# Editing a helical minibinder against elongation factor 1-beta

The starting design was an 80-residue minibinder that laid its first and third helices against elongation factor 1-beta from Halobacteriales.

Target sequence: MQAQRTPTVTATAEVEIRVPRDGDALERDAETVLERLDAVDRAEVDGLTGVTPTLNDLQVGANVRLTLRLDGAGDPAAATREALADGFGVREVSVVEVRDPA

Starting design: SEEELKAVNKALLALINEPSEERAEAFERESEKFKRKHEELRREAEREGDLEELEELEAMEIAHDVYVDQFEKAVRRYNN

Structure prediction before any mutation:
Amino acid sequence: MQAQRTPTVTATAEVEIRVPRDGDALERDAETVLERLDAVDRAEVDGLTGVTPTLNDLQVGANVRLTLRLDGAGDPAAATREALADGFGVREVSVVEVRDPA
Amino acid sequence: SEEELKAVNKALLALINEPSEERAEAFERESEKFKRKHEELRREAEREGDLEELEELEAMEIAHDVYVDQFEKAVRRYNN
Repeated sequence: MQAQRTPTVTATAEVEIRVPRDGDALERDAETVLERLDAVDRAEVDGLTGVTPTLNDLQVGANVRLTLRLDGAGDPAAATREALADGFGVREVSVVEVRDPA
Repeated sequence: SEEELKAVNKALLALINEPSEERAEAFERESEKFKRKHEELRREAEREGDLEELEELEAMEIAHDVYVDQFEKAVRRYNN
């Protein structure tokens, strides 16, 4: 059983995300997709690494900094990778690094 | 060609990540290089009847149009 509050994990990752073609700011669109994931409280894009048109949308590569709520079981980097990889609109996840708590 | 399209993409990313007039001008230069090479290759493929090459060139043109649209959005944000 988890404690009363789920611990917050801060992580960085390289991700590839599908965003709408008709958006306005790619960084904000990518952050929005990530923030819709259940485990993700906040996403900040540090920089775009790619933009590739696809049939219905854009595939955007980005370096991101994330704040997540994870259940605390097991390796936090593996849990972060799994939470992102299972997310709607997330196509690739690599270079996951969990930040040490302050 | 693919090389020129990659240069356009790279210039777009640089502009989005760190907007400046220099980077906007660099995008415009790379976009013009792509258009010139693309037209040359398209005319050659048409003369040879190379349908597969024409399909590849069309896909590159579509990608370039997306990059131009994103460029225009980025310039609008920078100027405002």

On helix 1, L13, I16 and N17 covered the target strand from G47 to G50, with N17 hydrogen-bonded to the L48 backbone. On helix 3, A63, V66 and Y67 gathered around target P53, and Y67 bonded to the target's V51 backbone. Further along, binder Q70, K73 and R77 reached target L26, G23 and A25, respectively.

All structures and binding effects here, however plausible, were computed and not measured. Each design was compared with the reference, meaning the best design up to that point.

## L13F and I16V

With L13F and I16V together in helix 1, the design was expected to be a weaker binder. L13 had rested on target L48, T49 and G50, and I16 on L48, but the variant could not be placed reliably. Enlarging one side chain while trimming its neighbour may have spoiled the fit. The starting design remained the reference.

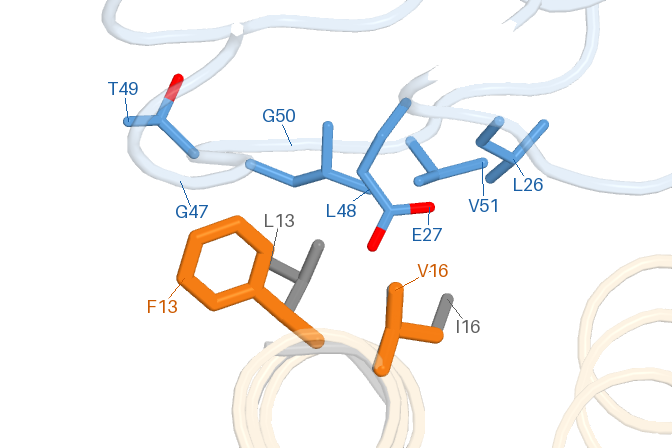
L13F and I16V laid onto the earlier pose near target G47 to V51, with old side chains gray, new ones orange and target residues blue. Dashes in these pictures mark polar contacts in a single prediction; only those that persist from model to model count as bonds in the text.

## N9Q

N9Q, also in helix 1, gave what was expected to be a much stronger binder. The asparagine had only grazed target V51, whereas glutamine hydrogen-bonded to its backbone. The extra methylene probably brought the amide within reach of the strand. This design became the reference.

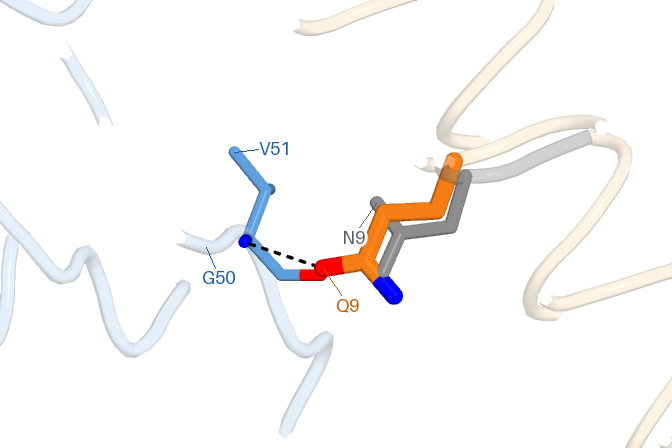
N9Q beside target G50 and V51.

## K73W

A weaker binder was expected from K73W in helix 3. In the reference, the lysine brushed the target loop from R21 to G23; tryptophan lay against D24 and A25 instead. Binder R77 left A25 and formed a salt bridge with target E27, while binder V66 gained contact with target L58. Those gains evidently did not compensate, and K73 stayed.

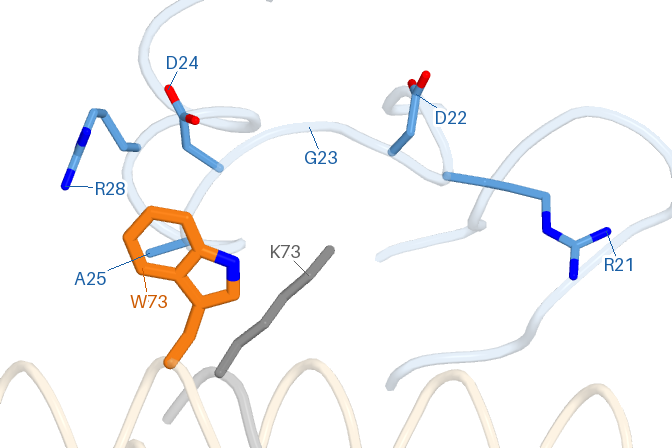
K73W beside the target loop from R21 to A25.

## L13A

The L13A design was expected to be a far weaker binder. Leucine had spanned target L48, T49 and G50, and with alanine no dependable binding mode emerged. A methyl group was presumably too small to cover that stretch of strand, and the edit was dropped.

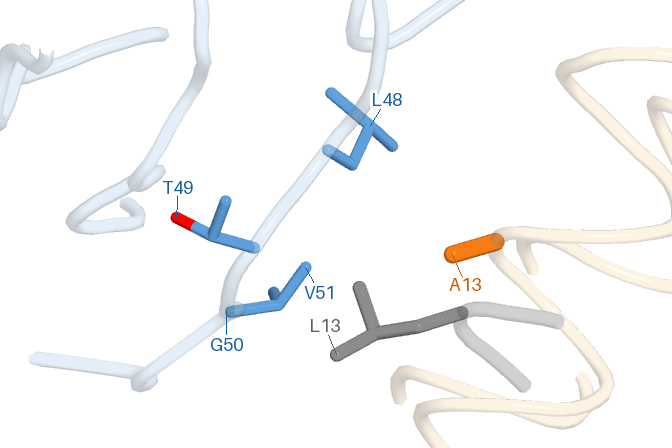
L13A facing target L48 to V51.

## L13F

Made alone, L13F was also expected to yield a much weaker binder. Leucine's seat on target L48 to G50 gave way to an uncertain placement, even with I16 intact. Since phenylalanine is also hydrophobic, the site seemed to select for size and shape. Leucine was kept.

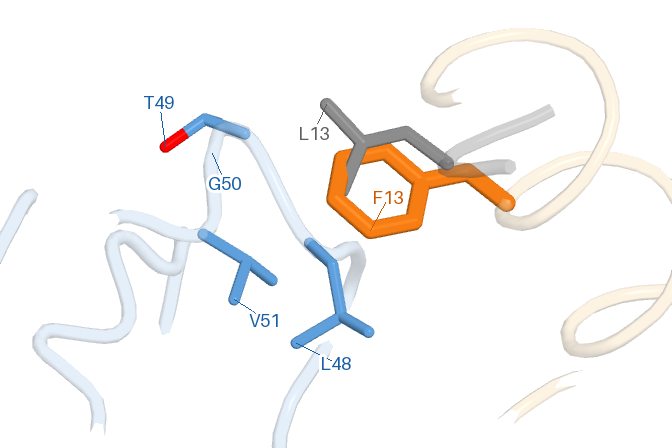
L13F next to target L48 to V51.

## R42K

R42K left the expected binding strength essentially unchanged. Neither side chain at this helix 2 position made lasting contact with the target, and the charge was conserved. The reference stood.

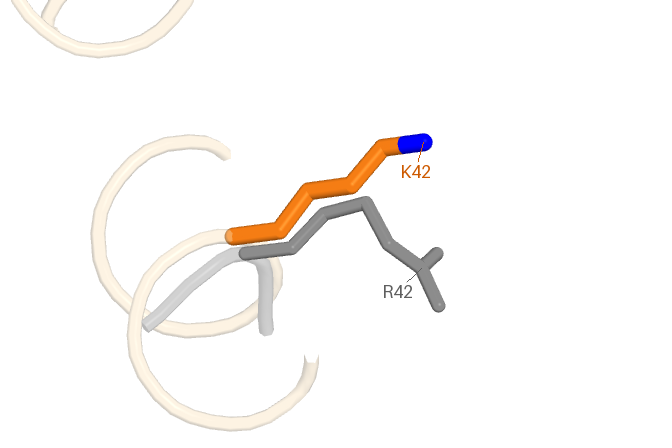
R42K, with no target residue close enough to be drawn.

## Q9E and I16E

Combining Q9E and I16E in helix 1 produced a design expected to be a stronger binder. E9 retained the hydrogen bond to the target's V51 backbone. I16 had touched target E27 and L48, while E16 touched only L48, and binder K73 gained a bond to the target's R21 backbone.

A carboxylate is a good acceptor for a backbone NH, and glutamate's methylenes can lie against a leucine, so either edit could have helped. Both entered the new reference.

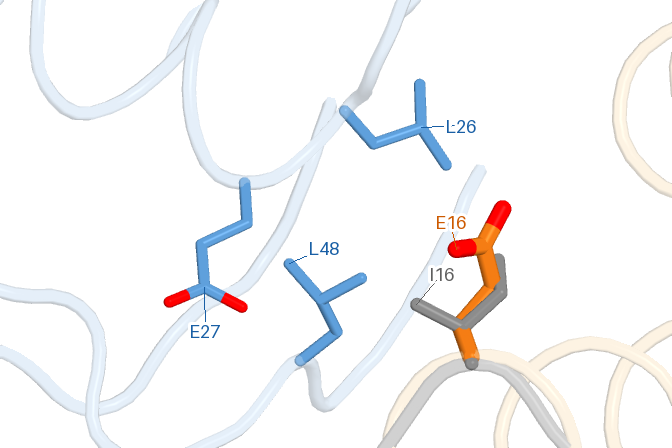
I16E near target L26, E27 and L48.

## E16Q

E16Q was expected to make the design a much weaker binder. Glutamine leaned on target L48 just as glutamate had, so the contacts offered no explanation. The two are nearly the same shape, which hinted that the negative charge mattered. E16 was retained.

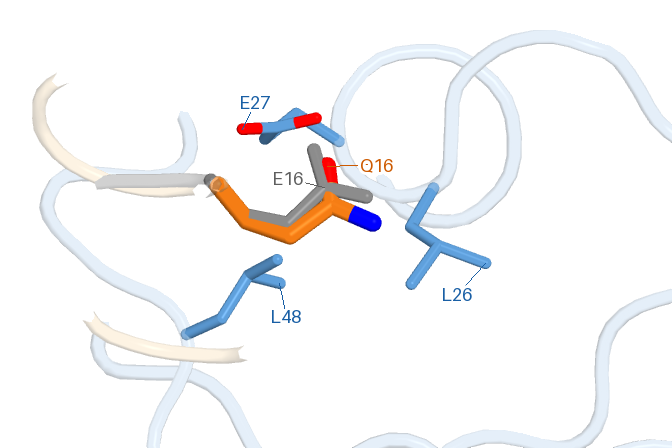
E16Q near target L26, E27 and L48.

## E9Q and R77K

For E9Q paired with R77K, the expectation was a far weaker binder. Q9 still bonded to the target's V51 backbone. Near the end of helix 3, K77 kept arginine's contact with target A25 but lost its hydrogen bond to the D24 backbone. Target L26 also exchanged binder Q70 for E16. The lost bond was a plausible cause, though the edits could not be separated, and neither was kept.

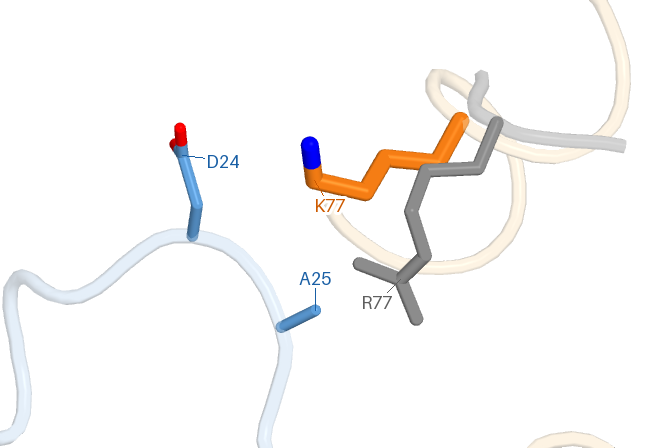
R77K beside target D24 and A25.

## E9V and K73S

The design carrying E9V and K73S was expected to be a much weaker binder. Valine cannot hydrogen-bond through its side chain and only skimmed target V51. Serine lost the lysine's bonds to the target's R21 and G23 backbone, probably for lack of reach. Binder Q70 picked up the R21 backbone and E16 met target L26, but the pair was discarded.

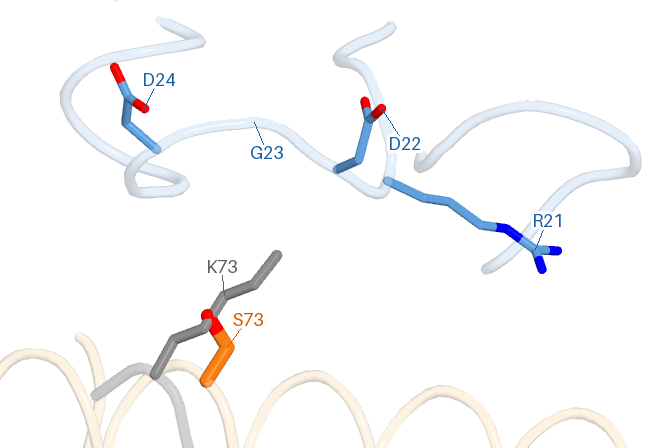
K73S facing target R21 to D24.

## E16K and K73F

E16K with K73F likewise gave what was expected to be a far weaker binder. K16 stayed on target L48 and added a salt bridge to E27, while F73 traded the backbone bonds to target R21 and G23 for contact with D24. Binder N17 lost its packing against L48, and R77 let go of target D24 and A25. The new salt bridge apparently could not offset these losses, so the reference was unchanged.

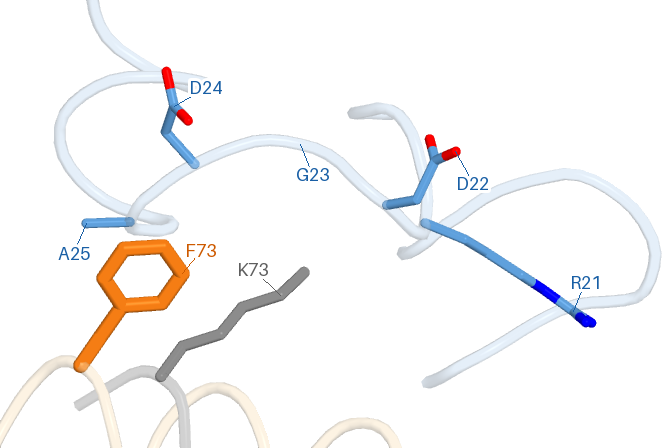
K73F beside target R21 to A25.

## R77W

A much weaker binder was expected when R77W was introduced. Tryptophan still rested against target A25, but the hydrogen bond to the D24 backbone disappeared, as it had with lysine. Arginine's long reach and guanidinium group seemed to suit this acidic loop, and R77 stayed.

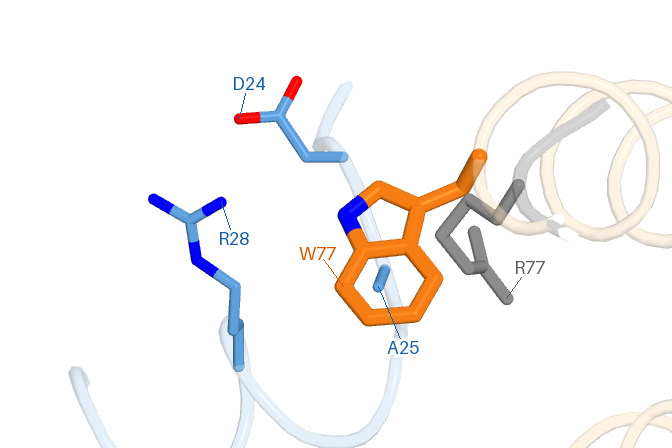
R77W near target D24, A25 and R28.

## L15F and I62F

With L15F in helix 1 and I62F in helix 3, the design was expected to be a stronger binder. Position 15 had no persistent target contact before or after. I62 had scarcely reached target R21, whereas F62 settled against it, and binder Q70 gained a bond to the R21 backbone.

Aromatic rings pair well with arginine, making F62 the likelier contributor, though an indirect effect of F15 could not be excluded. Both were carried into the new reference.

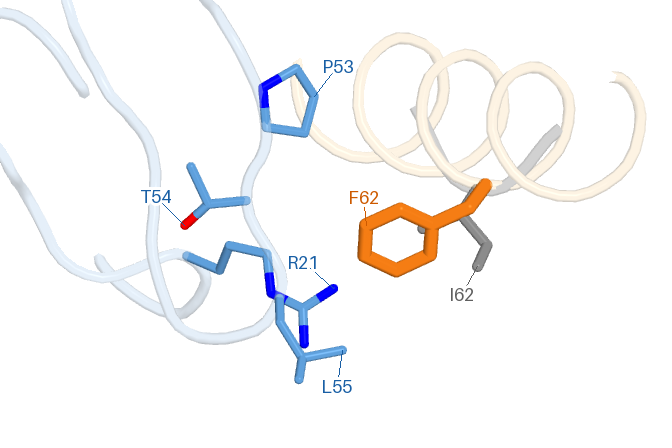
I62F among target R21, P53, T54 and L55.

## F62Y and Y67M

Together, F62Y and Y67M in helix 3 were expected to give a far weaker binder. F62 had lain against target R21, and Y67 had covered V51 and P53 while bonding to the V51 backbone. The variant had no trustworthy placement. Methionine lacks both tyrosine's ring and its hydroxyl, but the hydroxyl added at 62 may also have interfered. Neither edit was adopted.

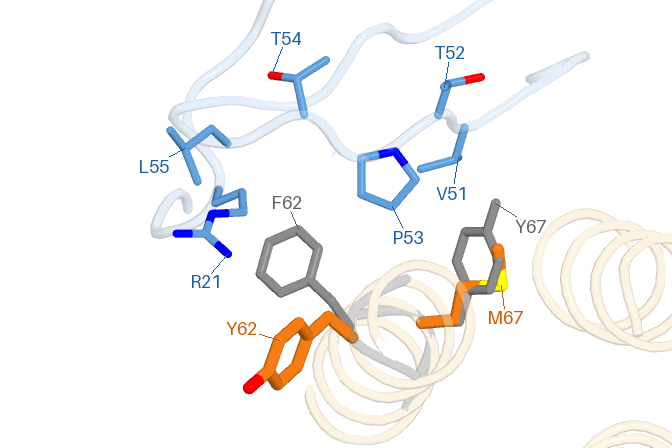
F62Y and Y67M laid onto the earlier pose near target R21 and V51 to L55.

## L13G

L13G led to a design expected to be a much weaker binder, again without a well-defined complex. Glycine removed the side chain that had covered target L48 to G50, and it also tends to loosen helices. L13 remained.

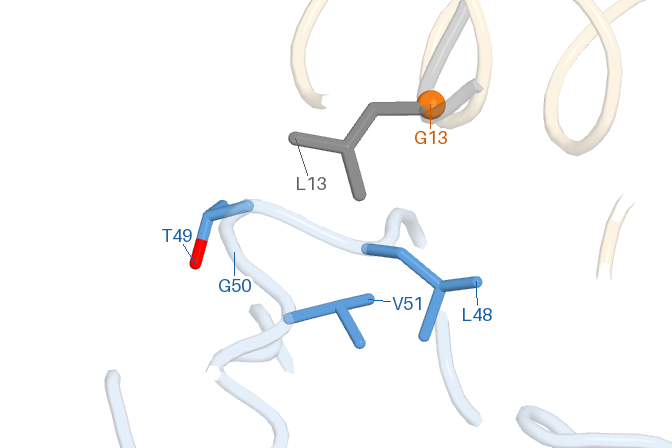
L13G laid onto the earlier pose beside target L48 to V51.

## L13Q and E16A

The combination of L13Q and E16A was expected to be a far weaker binder. Both original side chains had leaned on target L48, with L13 extending over T49 and G50, and the variant's position was unresolved. A polar amide at 13 and a truncation at 16 could each have undermined this patch. The reference was kept.

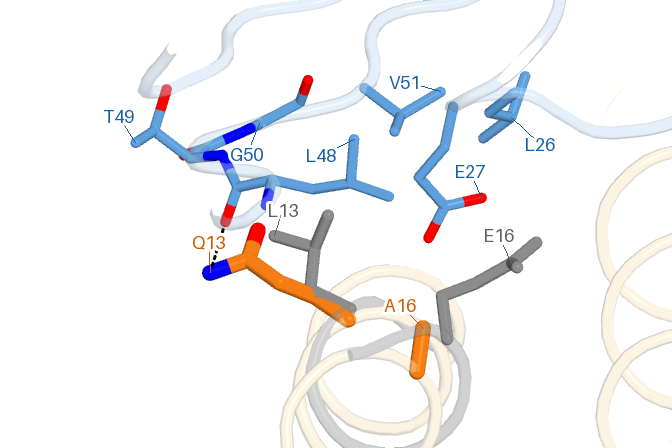
L13Q and E16A near target L26, E27 and L48 to V51.

## N17Q and Y67F

After N17Q and Y67F, the design was expected to be a much weaker binder. Q17 preserved asparagine's contacts with target G47 and L48, including the backbone bond. F67 still covered target V51 and P53 but, lacking a hydroxyl, lost the V51 backbone bond.

Binder L13 also shifted from target T49 to V51, E16 moved from L48 to L26, and R77 lost its bond to D24. Either the missing hydroxyl or the longer amide could have unsettled the interface, and neither edit was kept.

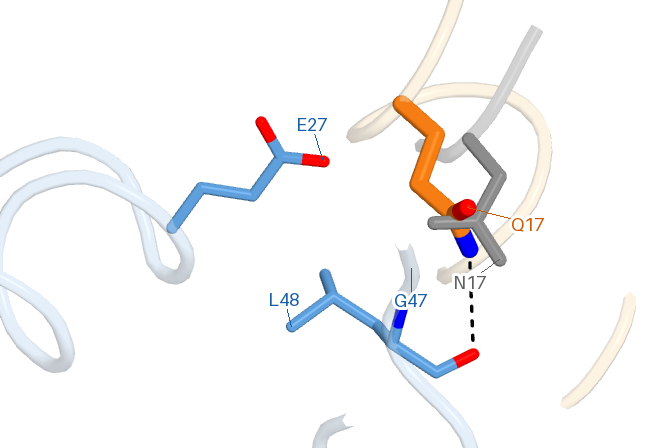
N17Q beside target E27, G47 and L48.

## The final design

The best design overall came from the L15F and I62F step, and differed from the start by N9E, L15F, I16E and I62F. It was expected to be a far stronger binder than the starting design, with a confidently modelled interface.

Final sequence: SEEELKAVEKALLAFENEPSEERAEAFERESEKFKRKHEELRREAEREGDLEELEELEAMEFAHDVYVDQFEKAVRRYNN

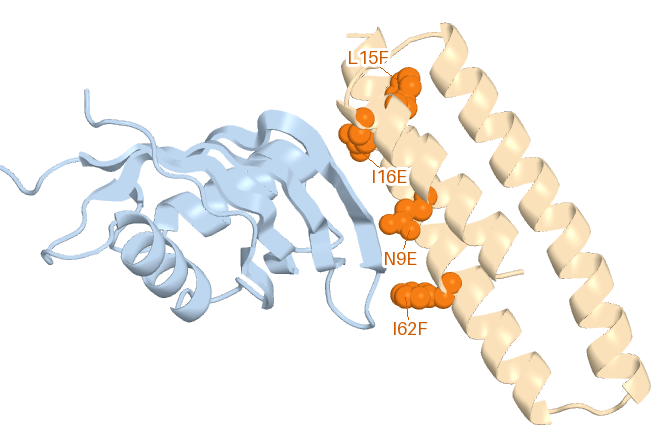
The final complex, with the target pale blue, the binder pale orange and side chains that differ from the start as orange spheres.

## What this target wants

Along the target strand from G47 to V51, the predictions favored a closely fitted leucine at binder position 13, flanked by hydrogen bonds to the backbone. Position 9 did best with a long polar side chain, glutamine or glutamate, reaching V51. E16 and N17 accompanied the best designs at L48, and glutamate was clearly preferred to glutamine at 16.

On helix 3, they favored Y67 bonding to target V51 and enclosing P53 with A63 and V66. They also favored F62 against target R21, although edits at 62 and 67 were never tested alone. The target loop from R21 to A25 was best served by long hydrogen-bond donors, Q70, K73 and R77, reaching its backbone.

The predictions argued against shrinking or enlarging L13, neutralizing E16, putting aromatic rings at 73 or 77, and giving up backbone hydrogen bonds for bulk alone.